# Redesigning a minibinder against dual specificity protein phosphatase 1

The target is dual specificity protein phosphatase 1 from ray-finned fishes (Actinopteri), possibly a single domain of it.

Target sequence: MVIMEVPSIDCNAFRSLLEGDGPGCLVLDCRSFFAFNTAHIPGSANVRFSTIVRRRARGGLGLEHIIPNEETRSRLLAGEYQAVVFLDERSLDFDQVKKESTLLLAVCALCRYPCGTRVFLLRGKS

Starting binder sequence: NNMSQEEAEELLEDAVLEMNKRGNYRDARRYMALRRRAMRIPSKEERRRALARLGREAMRRLRAMQ

In silico complex, binder last:
């Protein structure tokens, strides 16, 4: 599987994206379920797979695996989001993302569905 | 046993996610609360053992569901 480079944005760039007159962003939070339930960006969705699913993802995952909510998938495929923004606990540049991470698997799954929506990684504070 | 805290939390998370998927919200919330309590244990080794026990118990509970 070959994946294209995914640009990172910092908090200021993310805020600027949200301040535009365009449609909202879809924020996909790849942190653990426990971290997400402690605190998360309002409106964001938690993307999680079991360890078995992560180990078996040799052929890649479908969009329904990363976005199980049917309405959210339909809105994404209809172009209703100006961007998709991924994050995890360490939200780094793309070249630092671990090979078997939930983040990498989710980005790869989305990139197979060329819906024209821009995709970013939200850079954390480091 | 030699399960790391990270491995224990993954096991527990797998169980909780599946409980939620199957509509067993009561058990899922219970294990989330037990996990929060275990995370407050100051001893690293005691915390690791507590989380490992929770992960195994949660998976056993999940397997007992139909």
């Amino acid at each position: 599987m070959v994946i294209m480079e995914v640009p990172s944005i910092d908090c200021n760039a993310f805020r600027s994206l949200l301040e535009g007159d365009g449609p909202g962003c879809l924020v996909l939070d790849c942190r653990s379920f426990f971290a997400f339930n402690t605190a998360h960006i309002p409106g964001s969705a938690n993307v999680r797979f079991s360890t078995i699913v992560r180990r078996r993802a040799r052929g890649g995952l479908g969009l329904e695996h990363i976005i199980p909510n049917e309405e959210t998938r339909s809105r994404l495929l209809a172009g209703e989001y100006q961007a998709v923004v991924f994050l995890d606990e360490r939200s780094l540049d793309f070249d630092q993302v671990k090979k078997e991470s939930t983040l990498l698997l989710a980005v790869c799954a989305l990139c197979r569905y060329p819906c024209g929506t821009r995709v970013f990684l939200l850079r954390g504070k480091s | 046993n030699n399960m790391s805290q990270e491995e224990a939390e993954e096991l527990l998370e797998d169980a909780v996610l599946e409980m939620n998927k199957r509509g067993n919200y009561r058990d899922a919330r219970r294990y989330m609360a037990l996990r929060r309590r275990a995370m407050r244990i100051p001893s690293k080794e005691e915390r690791r053992r507590a989380l490992a026990r929770l992960g195994r118990e949660a998976m056993r509970r999940l397997r007992a569901m139909q």

Every structure and outcome described here comes from computer prediction rather than measurement.

Round 1. Changing the binder's arginine 35 to histidine gives a variant predicted to bind about as well as the reference, which for now is the starting design. Arg35 sits on the second helix and rests against the target's Phe34, and histidine keeps that contact. This suggests that the position supplies a surface for the aromatic ring, with no special need for arginine's length or positive charge. The reference keeps Arg35.

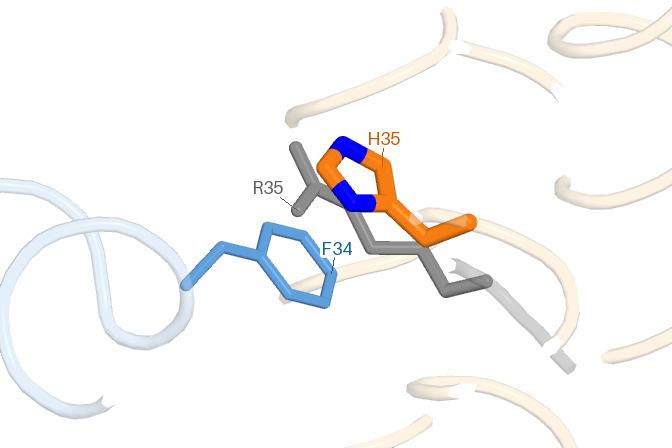
Arginine 35 to histidine beside the target's Phe34, with the old side chain in gray, the new one in orange and target residues in blue. Here and below, any dashes link polar atoms that lie close in one sampled model; the discussion ignores those that don't recur across predictions.

Round 2. Glutamate 10 to glutamine and valine 16 to leucine, both on the binder's first helix, take predicted binding down. Glu10 lies against the target's Thr51 and forms a salt bridge with its Arg54, whereas the uncharged glutamine only brushes those two residues, Arg48 and Phe49. Leu16 keeps valine's contact with the target's Phe33 and also reaches Phe34. The lost charge pair is a plausible cause, but the two changes cannot be separated here, and neither is kept.

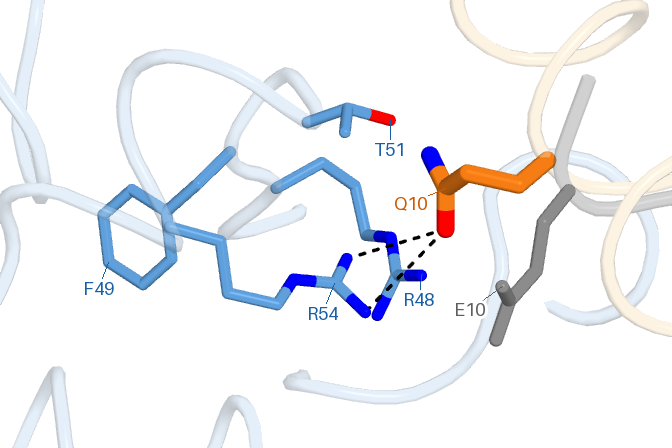
Glutamate 10 to glutamine, with the target's Arg48, Phe49, Thr51 and Arg54.

Round 3. In silico, arginine 35 to tryptophan with alanine 38 to isoleucine should lower affinity for the target. Trp35 meets the target's Phe34 just as arginine does, and the binder's position 38 has no lasting contact with either side chain, so the contacts do not explain the decline. Both replacements add bulk to the same face of the second helix, which might be awkward to accommodate. The pair is dropped.

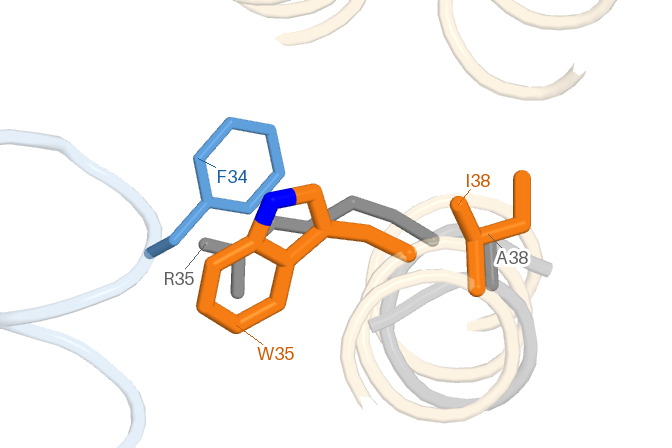
Arginine 35 to tryptophan and alanine 38 to isoleucine, with the target's Phe34.

Round 4. For glutamate 13 to threonine, the model expects binding to fall sharply. Glu13, on the binder's first helix, does several jobs at once: it lies against the target's Ser32, Phe33 and Phe34, accepts a hydrogen bond from the backbone of Phe33, and forms a salt bridge with Arg48. With threonine, the binder can no longer be placed on the target reliably. A short, neutral side chain probably cannot reach the backbone, and it has no charge to offer the arginine. Glu13 stays.

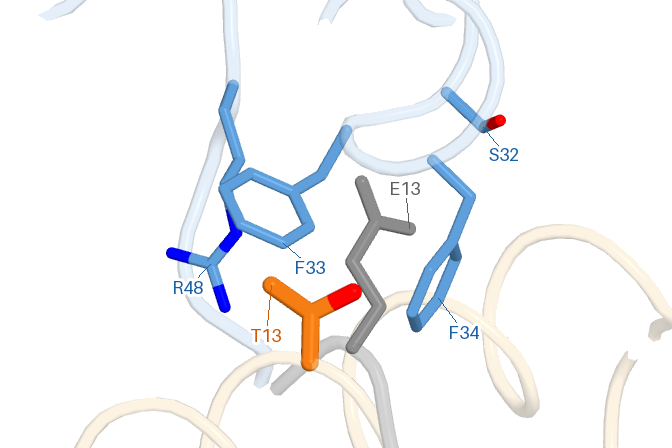
Glutamate 13 to threonine, with the target's Ser32, Phe33, Phe34 and Arg48.

Round 5. The variant with leucine 12 to tyrosine and leucine 17 to tyrosine behaves in the prediction as a severely compromised binder. In the reference, these first-helix leucines each meet a target ring, Leu12 against Phe34 and Leu17 against Phe33. The variant yields no trustworthy bound structure, so there are no new contacts to inspect. Tyrosine is longer and stiffer than leucine and ends in a polar hydroxyl, so one or both sites may be too tight for it. Both leucines remain.

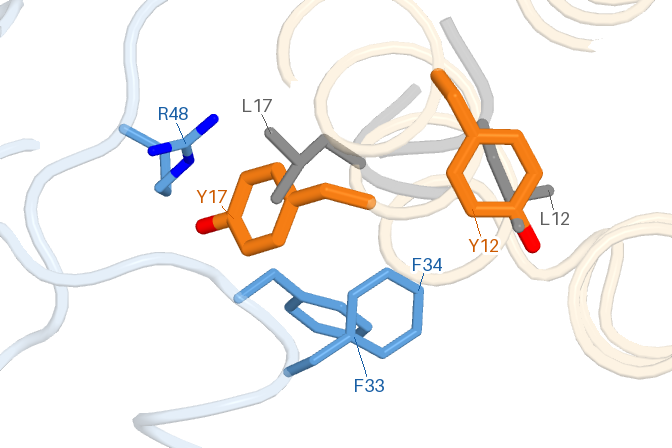
Leucine 17 to tyrosine and leucine 12 to tyrosine, with the target's Phe33, Phe34 and Arg48.

Round 6. Methionine 32 to leucine on the binder brings predicted binding below the reference. From the second helix, Met32 touches the target's Phe33, Phe34 and Asn37. Leucine holds on to both rings but loses the asparagine. Both side chains are hydrophobic, so the difference may lie in shape, with the longer, more flexible methionine fitting better in this particular design. Met32 is retained.

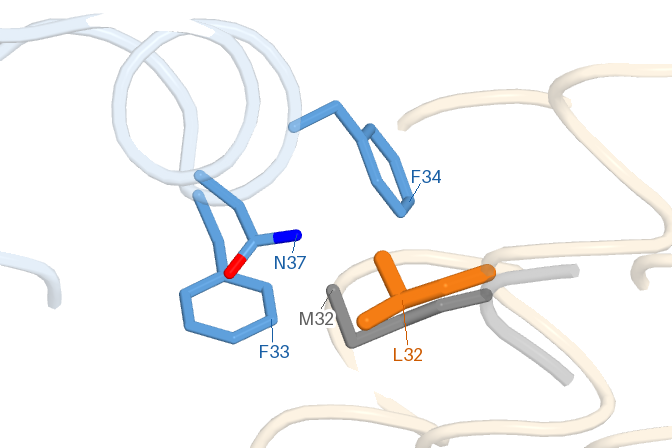
Methionine 32 to leucine, with the target's Phe33, Phe34 and Asn37.

Round 7. Glutamate 46 to arginine should not alter computed affinity. This position is on the binder's third helix, and neither side chain makes a consistent contact with the target. Reversing a charge is a drastic chemical step, but here it seems to be too far from the interface to matter. The reference is unchanged.

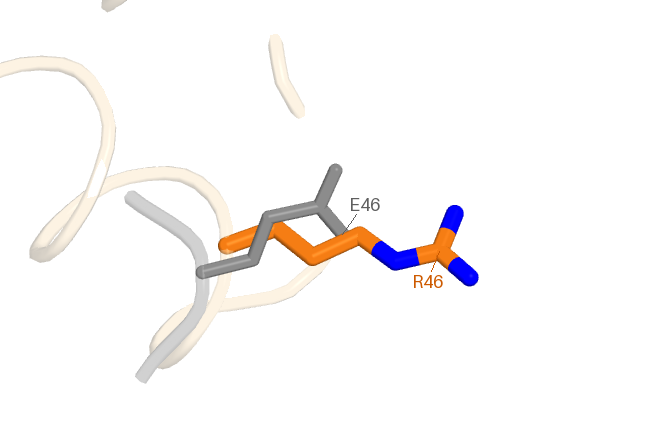
Glutamate 46 to arginine, with no target residue near enough to be drawn.

Round 8. For valine 16 to leucine together with alanine 28 to valine, the model expects binding to rise. Leu16 sits against the target's Phe33, as valine did, while Val28 on the second helix reaches the same ring, which alanine did not steadily touch. The binder's Asn20 also comes to rest on Phe33, and its Met32 lets go of the target's Asn37. The likely benefit is a more complete enclosure of Phe33, burying more of its hydrophobic surface, though neither change can take the credit alone. Both are carried forward in the new reference.

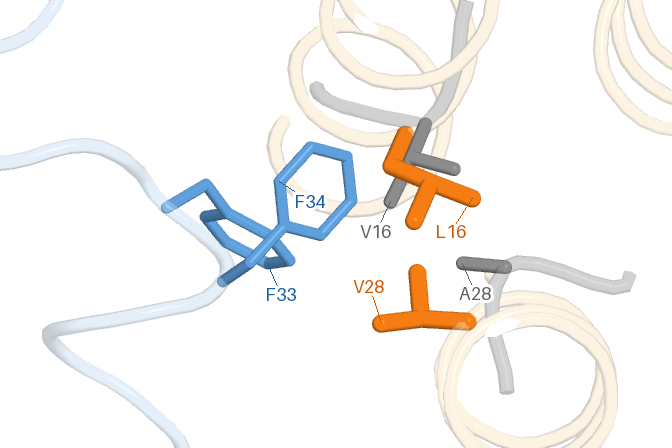
Valine 16 to leucine and alanine 28 to valine, with the target's Phe33 and Phe34.

Round 9. With asparagine 2 to proline and glutamate 10 to glutamine, the variant is predicted to be equivalent to the reference. The binder's position 2 lies in the opening loop and stays clear of the target. In the current reference, Glu10 has already lost its salt bridge to the target's Arg54 and only grazes Thr51, and glutamine does the same. That may be why a change that was part of a setback in round 2 passes quietly now: there is no charge pair left to break. Neither change is adopted.

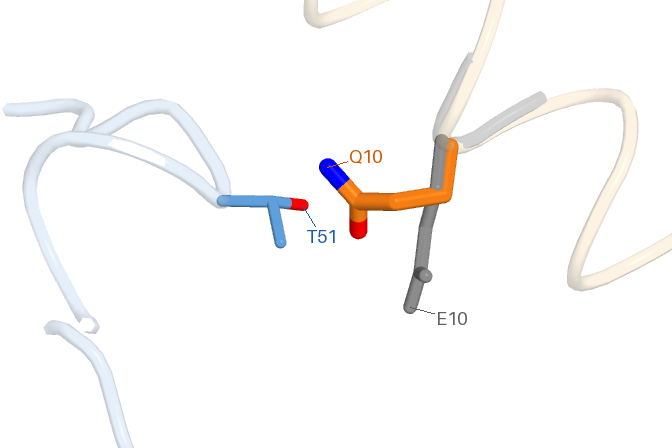
Glutamate 10 to glutamine, with the target's Thr51.

Round 10. Leucine 16 to methionine and leucine 17 to isoleucine send predicted binding far below the reference. Met16 touches the target's Phe33 and adds Phe34. The binder's Leu17 now lies against both Phe33 and Arg48 of the target, and isoleucine keeps only Phe33. Meanwhile the binder's Met32 slips off Phe33 and back onto Asn37. Both replacements are hydrophobic, so the trouble is probably one of shape, with the fit around Phe33 disturbed by one or both. The pair is discarded.

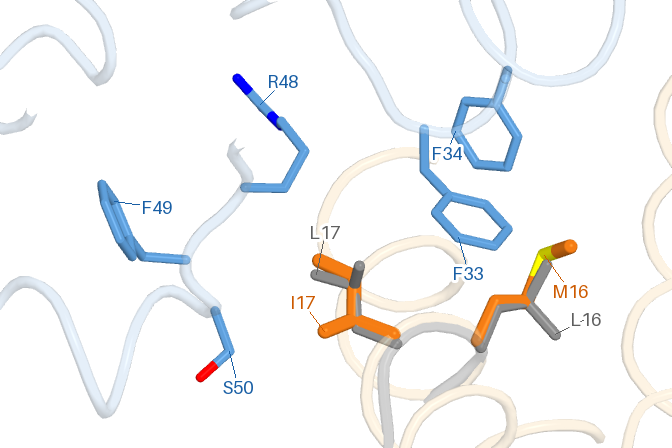
Leucine 17 to isoleucine and leucine 16 to methionine, with the target's Phe33, Phe34, Arg48, Phe49 and Ser50.

Round 11. In silico, glutamate 9 to tryptophan with arginine 35 to tyrosine should leave affinity about where it is. Glu9, on the binder's first helix, only skims the target's Phe34, while tryptophan settles against both Ser32 and Phe34. Tyr35 keeps arginine's contact with Phe34, the binder's Leu16 gains one, and its Met32 regains the target's Asn37. The interface grows without a predicted benefit, which suggests that extra cover around Phe34 is worth little. The reference stands.

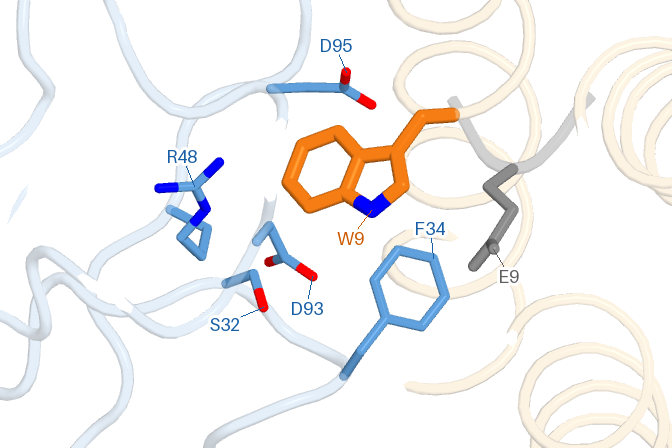
Glutamate 9 to tryptophan, with the target's Ser32, Phe34, Arg48, Asp93 and Asp95.

Round 12. For leucine 16 to isoleucine and leucine 17 to aspartate, the model expects binding to fall steeply. Both binder leucines press on the target's Phe33 in the reference, with Leu17 also against Arg48, and the variant has no dependable docked position. Aspartate might seem a natural partner for that arginine, but it would also put a charge against an aromatic ring where there was a hydrocarbon surface. Isoleucine, which branches close to the backbone, may add to the misfit. The leucines stay.

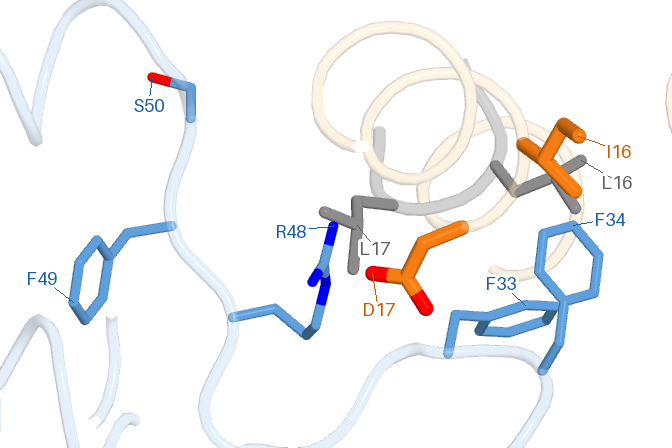
Leucine 17 to aspartate and leucine 16 to isoleucine, with the target's Phe33, Phe34, Arg48, Phe49 and Ser50.

Round 13. Changing leucine 11 to methionine gives a binder predicted to match the reference. Although position 11 is on the first helix among the interface residues, neither side chain engages the target in any steady way. The binder's Leu16 picks up a contact with the target's Phe34, again with no apparent benefit. This conservative swap is tolerated but not carried forward.

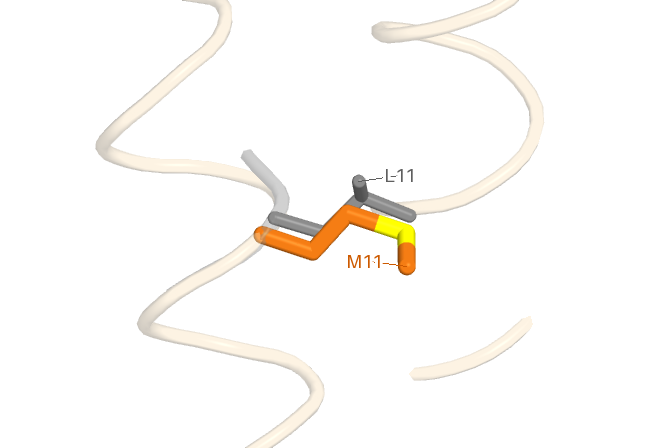
Leucine 11 to methionine, with no target residue close enough to appear.

Round 14. Aspartate 14 to alanine on the binder takes predicted binding a long way down. Asp14, on the first helix, rests against the target's Ser50 and Thr51 and makes hydrogen bonds to both the backbone and the side chain of Thr51. Alanine loses all of this. Thr51 begins a short target helix, where backbone NH groups lack their usual partners, and a carboxylate is well suited to capping such a site. Since this is the only change, it points clearly to Asp14 as an anchor, and the aspartate is kept.

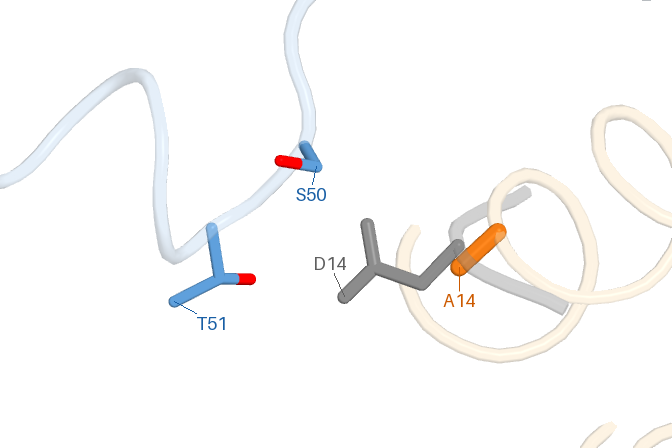
Aspartate 14 to alanine, with the target's Ser50 and Thr51.

Round 15. In silico, leucine 62 to phenylalanine should raise affinity for the target. Position 62 is on the binder's third helix and has no regular target contact before or after. The new interaction appears elsewhere, where the binder's Glu18 forms a hydrogen bond with the target's Ser50. The larger ring may adjust how the binder's helices sit together and so bring Glu18 into place, but that is an inference about an indirect effect. Phe62 is carried forward in the new reference.

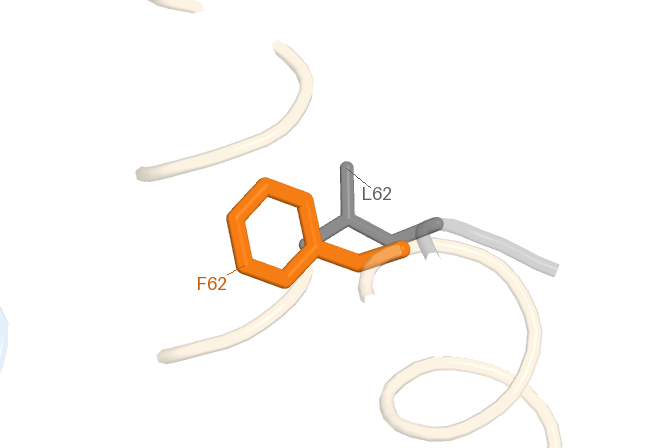
Leucine 62 to phenylalanine, with no target residue within drawing range.

Round 16. For glutamate 10 to alanine with leucine 12 to phenylalanine, the model expects binding to fall. Alanine gives up Glu10's light touch on the target's Thr51. Phe12 lies against the target's Phe34 as leucine did, and the binder's Leu16 reaches that ring too. So little is lost that the contacts hardly explain the result. A ring at position 12 may fit poorly, which would agree with round 5, but both rounds include a second change. Neither replacement is kept.

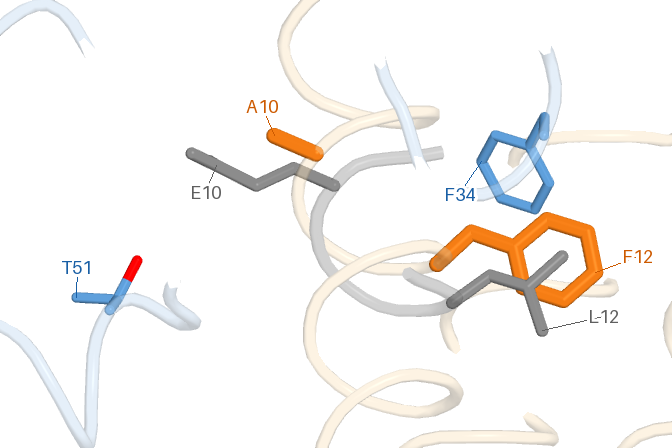
Leucine 12 to phenylalanine and glutamate 10 to alanine, with the target's Phe34 and Thr51.

Round 17. The variant with glutamate 9 to leucine behaves in the prediction much like the reference. Leucine turns a glancing contact with the target's Phe34 into proper packing, a chemically sensible match for an aromatic ring. As with tryptophan in round 11, however, no gain follows, perhaps because the binder's Leu12, Met32 and Arg35 already cover the ring adequately. Glu9 remains.

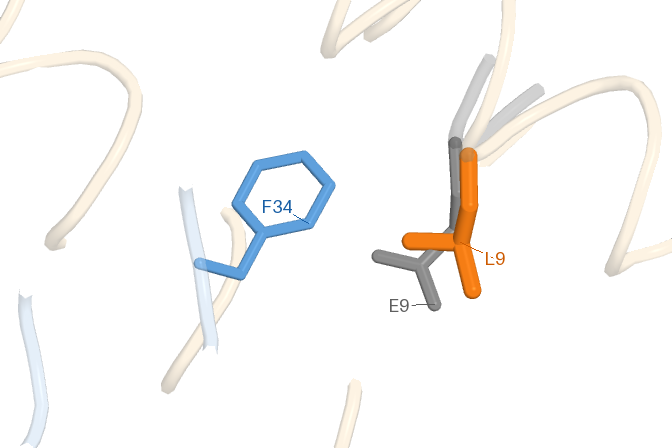
Glutamate 9 to leucine, with the target's Phe34.

Round 18. Glutamate 9 to leucine combined with methionine 32 to leucine leaves predicted binding flat. Leu9 again sits against the target's Phe34. Leu32 keeps methionine's contacts with the target's Phe33 and Phe34, and this time it also reaches Asn37. The same change at position 32 was predicted to hurt in round 6, so its effect seems to depend on its surroundings, which now include Leu9, Leu16, Val28 and Phe62 in the binder. The reference stays as it is.

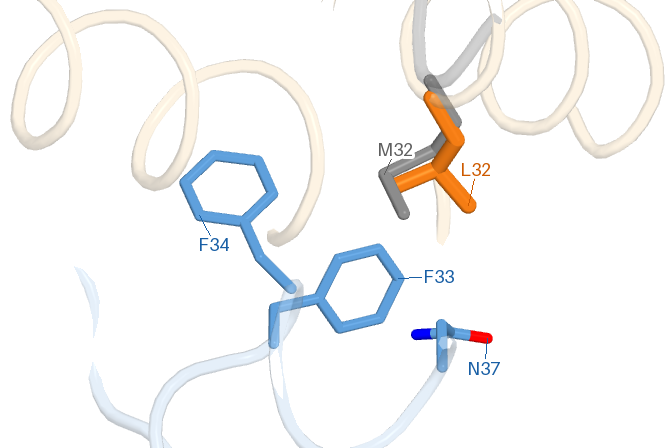
Methionine 32 to leucine, with the target's Phe33, Phe34 and Asn37.

The best design overall is the one from round 15, carrying valine 16 to leucine, alanine 28 to valine and leucine 62 to phenylalanine. It is predicted to bind far better than the starting design, and its interface is modelled with confidence.

Final binder sequence: NNMSQEEAEELLEDALLEMNKRGNYRDVRRYMALRRRAMRIPSKEERRRALARLGREAMRRFRAMQ

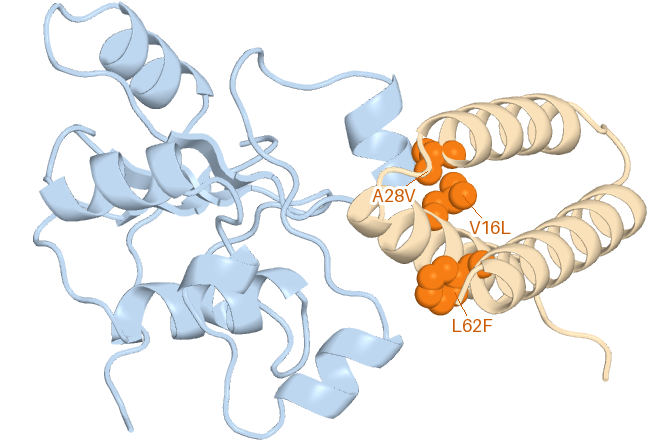
The whole final complex, with the target in pale blue, the binder in pale orange and the side chains that differ from the start as orange spheres.

For this target, the predictions favor two acidic anchors on the binder's first helix. Glu13 pairs with the target's Arg48 and the backbone of Phe33, while Asp14 hydrogen-bonds to Thr51. Replacing either with a small neutral residue brings a large predicted loss. The binder's Glu18 adds a hydrogen bond to the target's Ser50, which appears when Phe62 is introduced away from the interface.

They also favor a close, mostly hydrophobic fit around the target's Phe33, supplied by the binder's Leu16, Leu17, Val28 and Met32, with Asn20 alongside. Leucine is the safest choice at 17: every variant replacing it, whether with tyrosine, isoleucine or aspartate, fares far worse, though each carries a second change. Methionine is the more dependable residue at 32, with leucine tolerated in one setting.

Around the target's Phe34, the predictions favor keeping the binder's Leu12 and being wary of aromatic rings in its place. Position 35 accepts arginine, histidine or tyrosine, though tryptophan there with isoleucine at 38 does worse, and extra hydrophobic bulk at position 9 earns nothing. What they most discourage is removing either anchor or disturbing the fit around Phe33.